# Designing a minibinder for an AraC-type domain

How can a helical binder grip a surface that mixes loop backbone, nonpolar side chains and charges? Burying nonpolar atoms is favorable, but polar groups need partners to replace the water they lose. Here an 87-residue minibinder faces that problem on a bacterial AraC-type arabinose-binding/dimerisation domain-containing protein.

Target: MPVHNWDKLERVALNPVITGKVVQTEKAMVARITCPVGQVNMHTHDFDQITNMLRGKMRWVIEGEGEFIVGPNDVMLMKAGLAHGGEVLEEAEYLDVFVPPRQDFSWYKQKL

Starting binder: MSEEEERREAERLKKMLRELIDDLIRQAAAMPPGPLSEDRLEGVAWMEEVKAYIDEMRADRLRAYIKAVRELGMLLGLEVSDKYVLR

Structure prediction before any mutation:
Amino acid sequence: MPVHNWDKLERVALNPVITGKVVQTEKAMVARITCPVGQVNMHTHDFDQITNMLRGKMRWVIEGEGEFIVGPNDVMLMKAGLAHGGEVLEEAEYLDVFVPPRQDFSWYKQKL
Amino acid sequence: MSEEEERREAERLKKMLRELIDDLIRQAAAMPPGPLSEDRLEGVAWMEEVKAYIDEMRADRLRAYIKAVRELGMLLGLEVSDKYVLR
């Protein structure tokens, strides 16, 4: 089925802290994520990440680039290997694009 | 659903998720060494992290985690009671 509706997709646990809804192809994944207020520890990934803010507000640090306050309609580009993280100041909703598709969401389904 | 019904449902689901996680952790601790031993350690850590956030969750998050923890328990070779089925 090539056409989906975000409202009709099932919300799933992505890791112990976040839930969201996922669609993907062989080459890219899009996740619609809701993230509560709080800290997000600095972390790195082996994939590119593009974060499209839909609502909320975050103070975000990207290694080598600095600190940014981001809100609706802002787009963040985080190349593979760059450390990033910060603080969610207002409950945020965003679309993350991962290239290639990440495999650590629901790790237990893939490992076991 | 009214705000009061939402709160009651969330409290019911919080209790269910806590009990489910505690039950699976107790079972994992009692399992003899075997091919799933390291996977069980990782699963316990994952569930303990979820448990730390339960009080902050609303019903939709709680339902997502109940489904995920039930699935994880089955994949780890643990017994998942029918009393933790969403109705």
């Amino acid at each position: 089925m090539p056409v989906h509706n975000w409202d009709k997709l099932e919300r799933v646990a992505l890791n112990p802290v976040i839930t969201g809804k996922v669609v993907q192809t062989e080459k890219a994944m899009v996740a619609r994520i809701t993230c509560p207020v709080g800290q997000v520890n600095m972390h790195t990934h082996d994939f590119d990440q593009i974060t499209n803010m839909l609502r909320g507000k975050m103070r975000w640090v990207i290694e080598g680039e600095g600190e940014f306050i981001v809100g609706p309609n802002d787009v963040m580009l985080m190349k593979a290997g760059l450390a990033h993280g910060g603080e969610v100041l207002e409950e945020a909703e965003y679309l993350d694009v991962f290239v290639p598709p990440r495999q650590d969401f629901s790790w237990y389904k893939q490992k076991l | 659903m009214s705000e009061e019904e939402e709160r009651r449902e969330a409290e019911r689901l919080k209790k269910m998720l806590r009990e489910l996680i505690d039950d699976l952790i107790r079972q994992a601790a009692a399992m003899p060494p075997g091919p799933l031993s390291e996977d069980r350690l990782e699963g316990v850590a994952w569930m303990e992290e979820v448990k730390a956030y339960i009080d902050e969750m609303r019903a939709d998050r709680l339902r997502a985690y109940i489904k995920a923890v039930r699935e994880l328990g089955m994949l780890l070779g643990l017994e998942v009671s029918d009393k933790y089925v969403l109705r």

All structures and binding outcomes here are computed, not measured. Each trial mutates the baseline, the best binder so far. Mutated residues belong to the binder, and the partners they contact belong to the target.

## Trial 1

V50 rests against target P16, and R61 hydrogen-bonds to the V17 backbone. Does V50->A with R61->S give the target a stronger partner?

Result: Yes, a stronger one is predicted, and both mutations carry forward. A50 still meets P16, while S61 hydrogen-bonds to T19. Either change could be responsible.

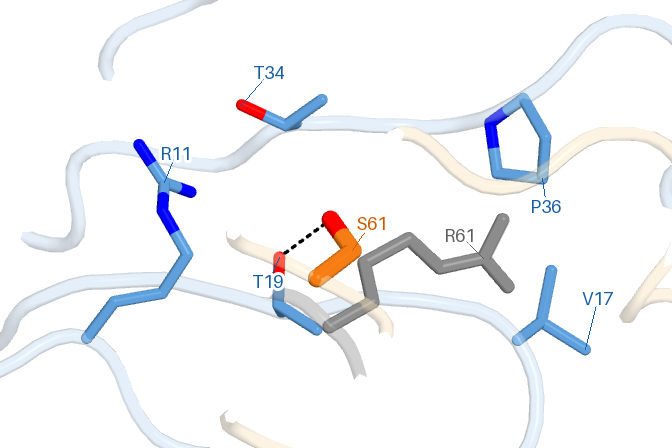
R61->S near target V17 and T19, with the old side chain gray, the new orange and target residues blue. In every panel, a dashed line is a polar contact in that particular model; the discussion ignores those that don't recur across predictions.

## Trial 2

Y65 touches target A13, P16 and T19 and hydrogen-bonds to the backbone from N15 to I18; E71 touches Y108 and K109. What would you anticipate from Y65->A with E71->K?

Result: A large predicted decline, with no reliable placement of the binder. Losing tyrosine's network is a plausible cause, though the charge reversal may contribute.

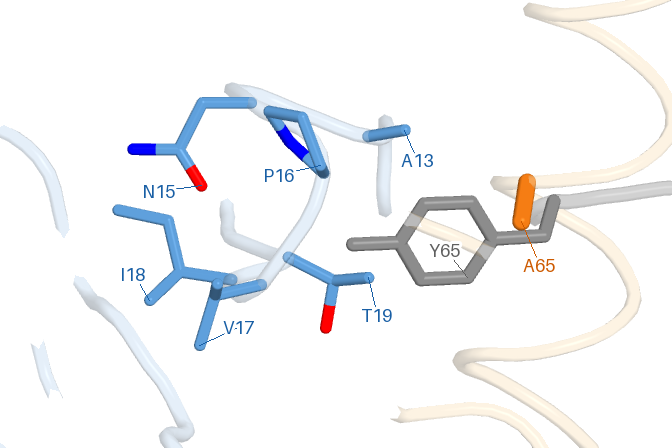
Y65->A beside target A13 and N15 through T19.

## Trial 3

W46 lies against target N15, P16 and W107. How should W46->T rank against the baseline?

Result: Far below it in predicted binding, and the complex becomes uncertain. Threonine is probably too small to replace a ring spanning the target's loop and helix.

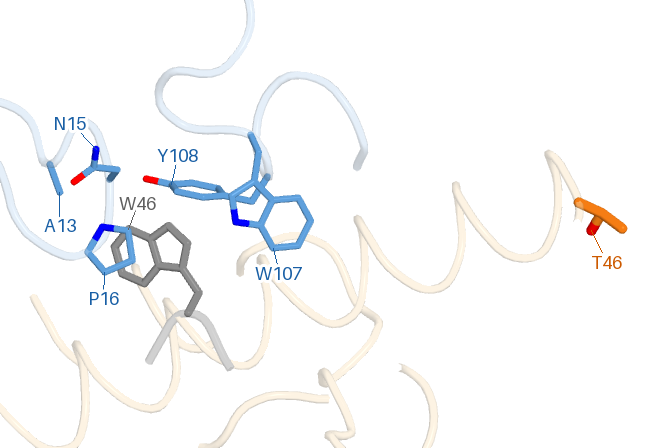
W46->T overlaid on the earlier pose, near target N15, P16 and W107.

## Trial 4

A50 touches target P16, and Y65 bonds along that loop's backbone. Does A50->L with Y65->R bind less or more avidly?

Result: Far less avidly, by prediction. L50 still meets P16. R65 keeps backbone bonds to P16 and V17 but not N15 or I18, suggesting an incomplete substitute for tyrosine. Leucine's bulk may also matter.

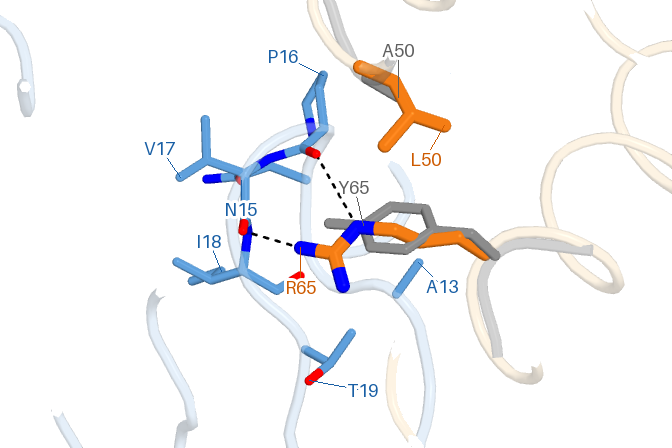
Y65->R and A50->L beside target N15 through T19.

## Trial 5

S61 hydrogen-bonds to target T19. Does reverting with S61->R make a stronger partner?

Result: No, a roughly equivalent one is predicted, so serine stays. R61 bonds to the V17 backbone and touches P36, while binder R58 loses its salt bridge to E91. Gains and losses may cancel.

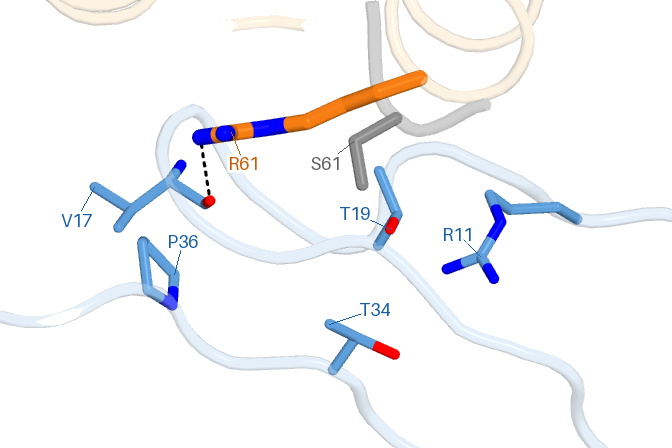
S61->R near target V17, T19 and P36.

## Trial 6

D39 touches target L112; Y53 touches V17 and bonds to the Q39 backbone. What would you expect from D39->A with Y53->A?

Result: A decline in predicted binding. A39 only grazes L112, and A53 has no lasting contact. Either loss could explain it.

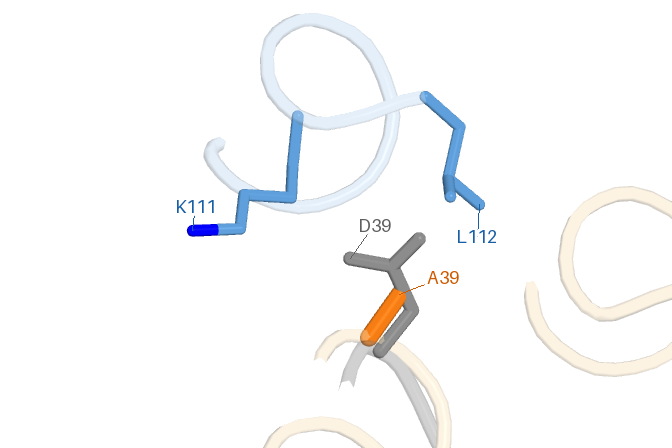
D39->A near target K111 and L112.

## Trial 7

E49 rests on target P16, while A68 scarcely reaches A13 and Y108. Where should E49->L with A68->I rank?

Result: Far below the baseline in predicted binding. No dependable bound arrangement emerges, so contacts cannot explain the drop.

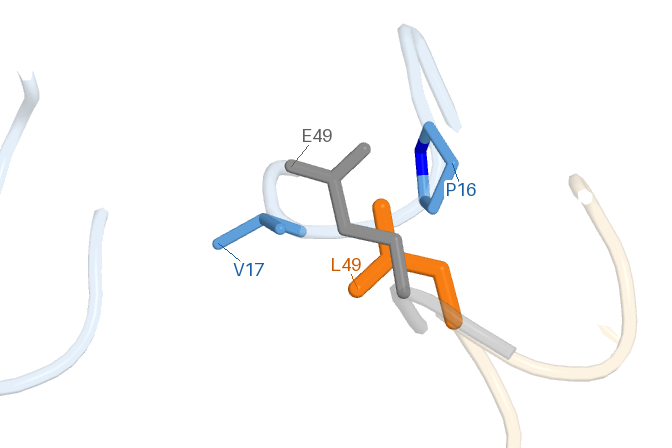
E49->L near target P16 and V17.

## Trial 8

A50 meets target P16, and A68 grazes A13 and Y108. Does A50->V with A68->F bind less or more avidly?

Result: About equally in the model, so neither is kept. V50 retains P16 and F68 meets A13, but binder E71 loses Y108 and K109, possibly offsetting the gain.

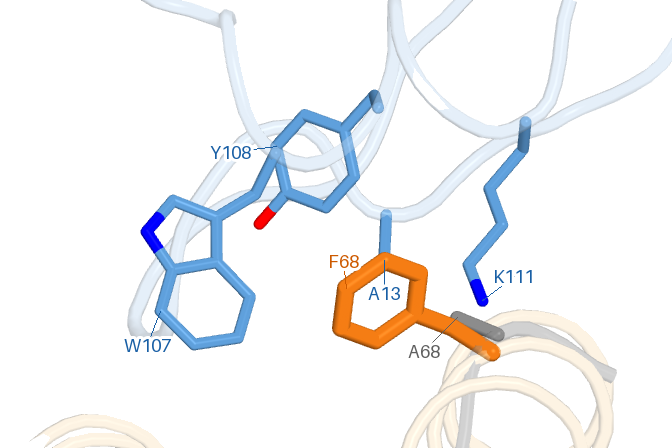
A68->F near target A13 and Y108.

## Trial 9

A64 sits against target R11 and V12, and L72 against Y108. Does A64->G with L72->Y make a stronger partner?

Result: No, a much weaker one is predicted, with uncertain placement. Glycine may loosen the binder's third helix, or tyrosine may crowd target Y108.

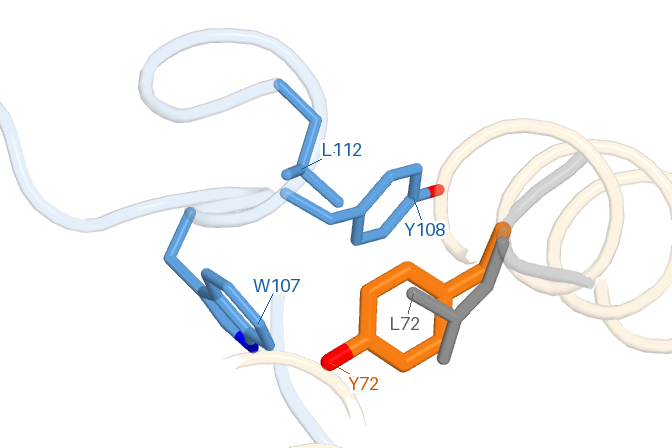
L72->Y overlaid on the earlier pose, near target W107, Y108 and L112.

## Trial 10

A50 touches target P16; R58, in a binder loop, pairs with E91 near target R55. What would you anticipate from A50->N with R58->K?

Result: A predicted improvement, and both carry forward. N50 adds a hydrogen bond to the P16 backbone, K58 preserves arginine's contacts, and binder D60 loses its R11 salt bridge. The new bond may help, but its effect is not isolated.

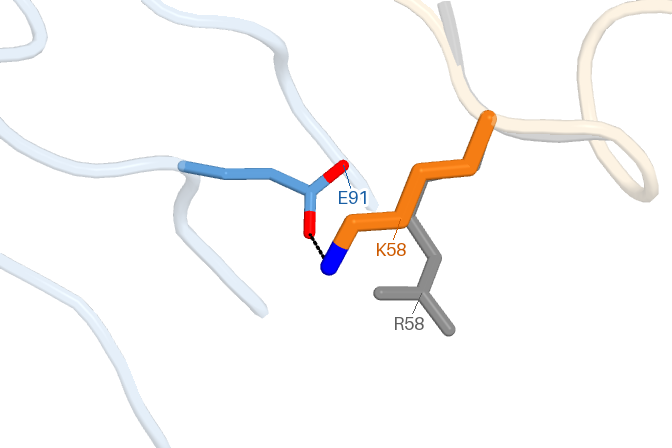
R58->K beside target E91.

## Trial 11

N50 bonds to target P16's backbone, and D60 hardly reaches R11. How should N50->V with D60->E rank?

Result: Below the baseline in predicted binding. E60 gains a salt bridge to R11, but V50 cannot supply the hydrogen bond, and binder Y53 loses P36 and Q39. The losses apparently outweigh the bridge.

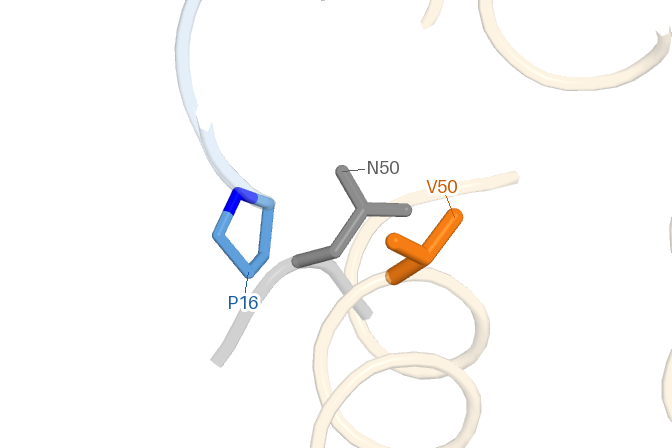
N50->V beside target P16.

## Trial 12

E56, in the binder loop, skims target P36, V37 and E91. Does E56->N bind less or more avidly?

Result: More avidly, by prediction, and it joins the baseline. N56 hydrogen-bonds to the V37 backbone. Its amide can donate where glutamate cannot, and removing negative charge near target E91 may also help.

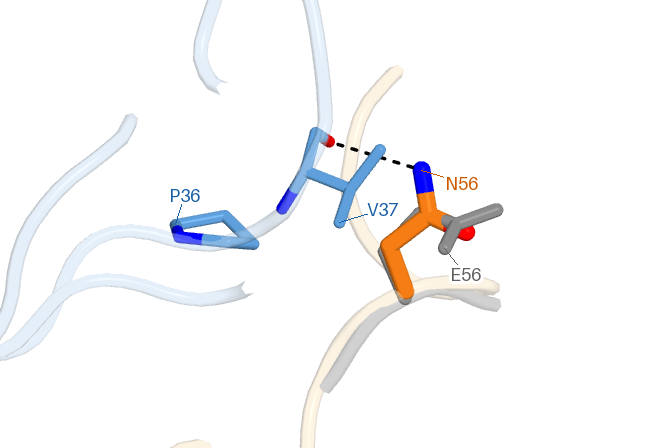
E56->N near target P36 and V37.

## Trial 13

L75 nestles against target Y108 and L112. Does L75->F make a stronger partner?

Result: No, a comparable one is predicted, so leucine stays. F75 reaches W107, Y108 and K111, but binder W46 loses Y108 and binder E71 loses K109. The ring seems merely to redistribute packing.

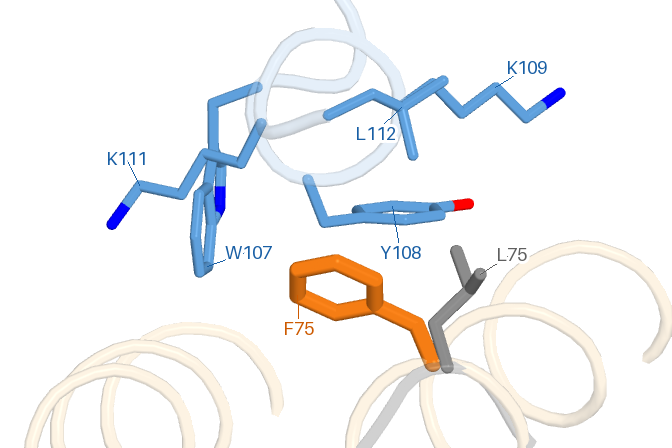
L75->F near target W107, Y108, K111 and L112.

## Trial 14

N50 and S61 hydrogen-bond to target P16 and T19, respectively. What would you expect from N50->A with S61->Q?

Result: A decline in predicted binding. Both replacements touch the same partners without those bonds, suggesting that contact alone is worth less here.

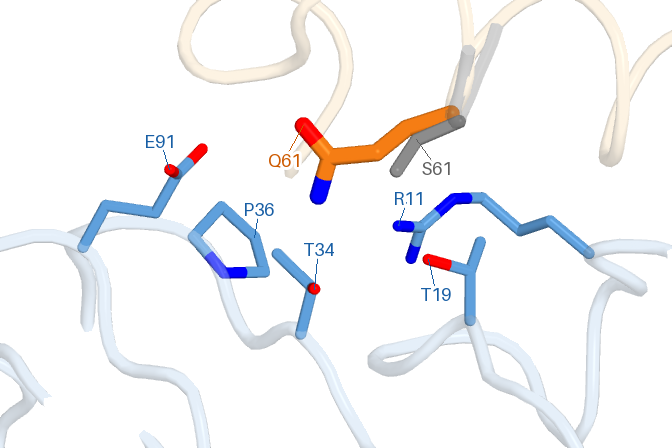
S61->Q near target T19, T34 and P36.

## Trial 15

S61 touches and bonds to target T19. Where should S61->D rank?

Result: Below the baseline in predicted binding. D61 keeps both interactions, but binder W46 loses Y108, and binder Y53 loses P36 and Q39. Accommodating the carboxylate may shift the interface.

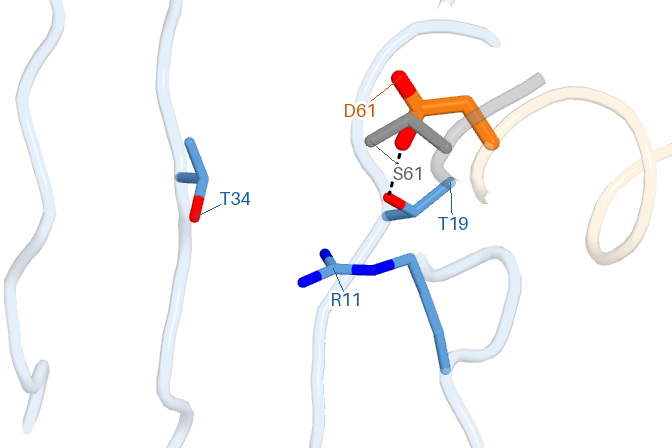
S61->D near target R11, T19 and T34.

## Trial 16

E49 lies against target P16 and V17, and K67 forms a salt bridge with E10. Does E49->L with K67->L bind less or more avidly?

Result: About equally in the model, and the baseline stands. L49 keeps both contacts, while L67 has no stable partner, so the bridge seems dispensable. Tolerance of L49 also casts suspicion on isoleucine in trial 7, perhaps for its branched shape, since the larger phenylalanine fits.

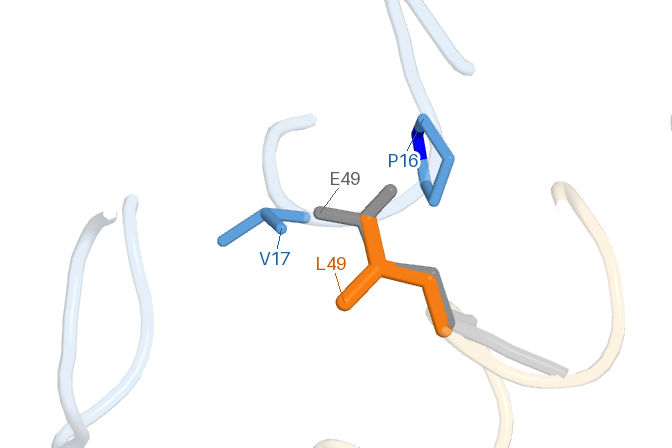
E49->L beside target P16 and V17.

## Trial 17

D60 grazes target R11, and K67 pairs with E10. Does D60->L with K67->M make a stronger partner?

Result: No, a far weaker one is predicted. L60 brushes V17, M67 meets T19, and binder A64 loses R11. These changed partners suggest that the binder has shifted.

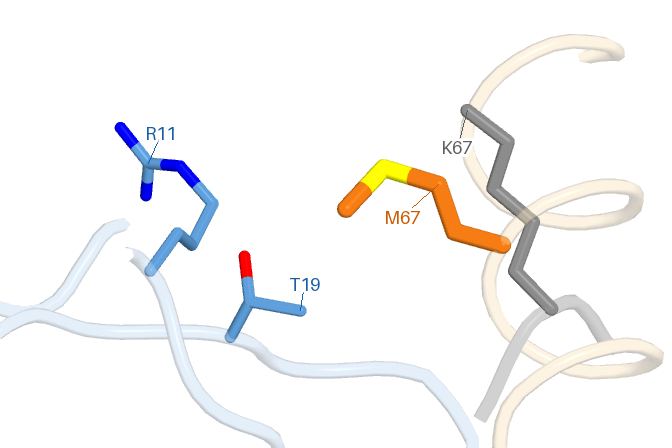
K67->M near target R11 and T19, with the old binder overlaid on the new pose.

## What this target wants

The best design comes from trial 12. It carries V50->N, E56->N, R58->K and R61->S, and ranks far above the start, with a confidently predicted interface.

Final binder: MSEEEERREAERLKKMLRELIDDLIRQAAAMPPGPLSEDRLEGVAWMEENKAYIDNMKADSLRAYIKAVRELGMLLGLEVSDKYVLR

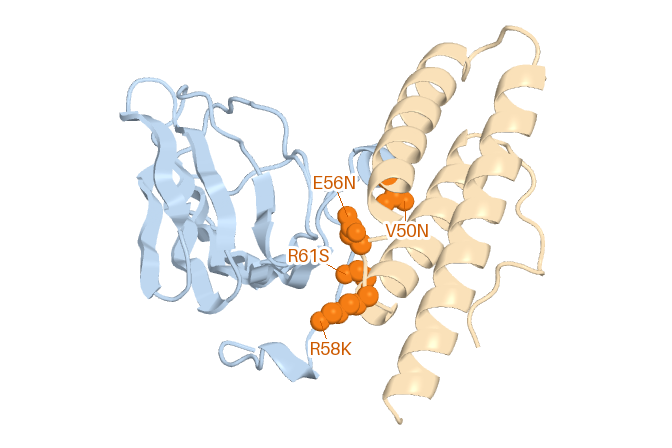
The final complex, with the target pale blue, the binder pale orange and side chains that differ from the start as orange spheres.

The predictions favor aromatics at the center of the interface: binder W46 spanning target P16 and W107, and binder Y65 bonding along the backbone from N15 to I18. Binder Y53, A64, L72 and L75 supply surrounding packing.

Around this core, they favor short, neutral hydrogen-bonding side chains: N50 and N56 for the backbone of target P16 and V37, and S61 for T19, although arginine ranks similarly at 61. Binder K58 keeps a positive charge beside target E91.

They disfavor threonine at binder position 46 and aspartate at 61. Paired mutations also caution against replacing Y65, Y53 or N50, placing isoleucine at 68, combining G64 with Y72, or making both 60 and 67 nonpolar. Variants with phenylalanine at 68 or 75 bring no predicted gain.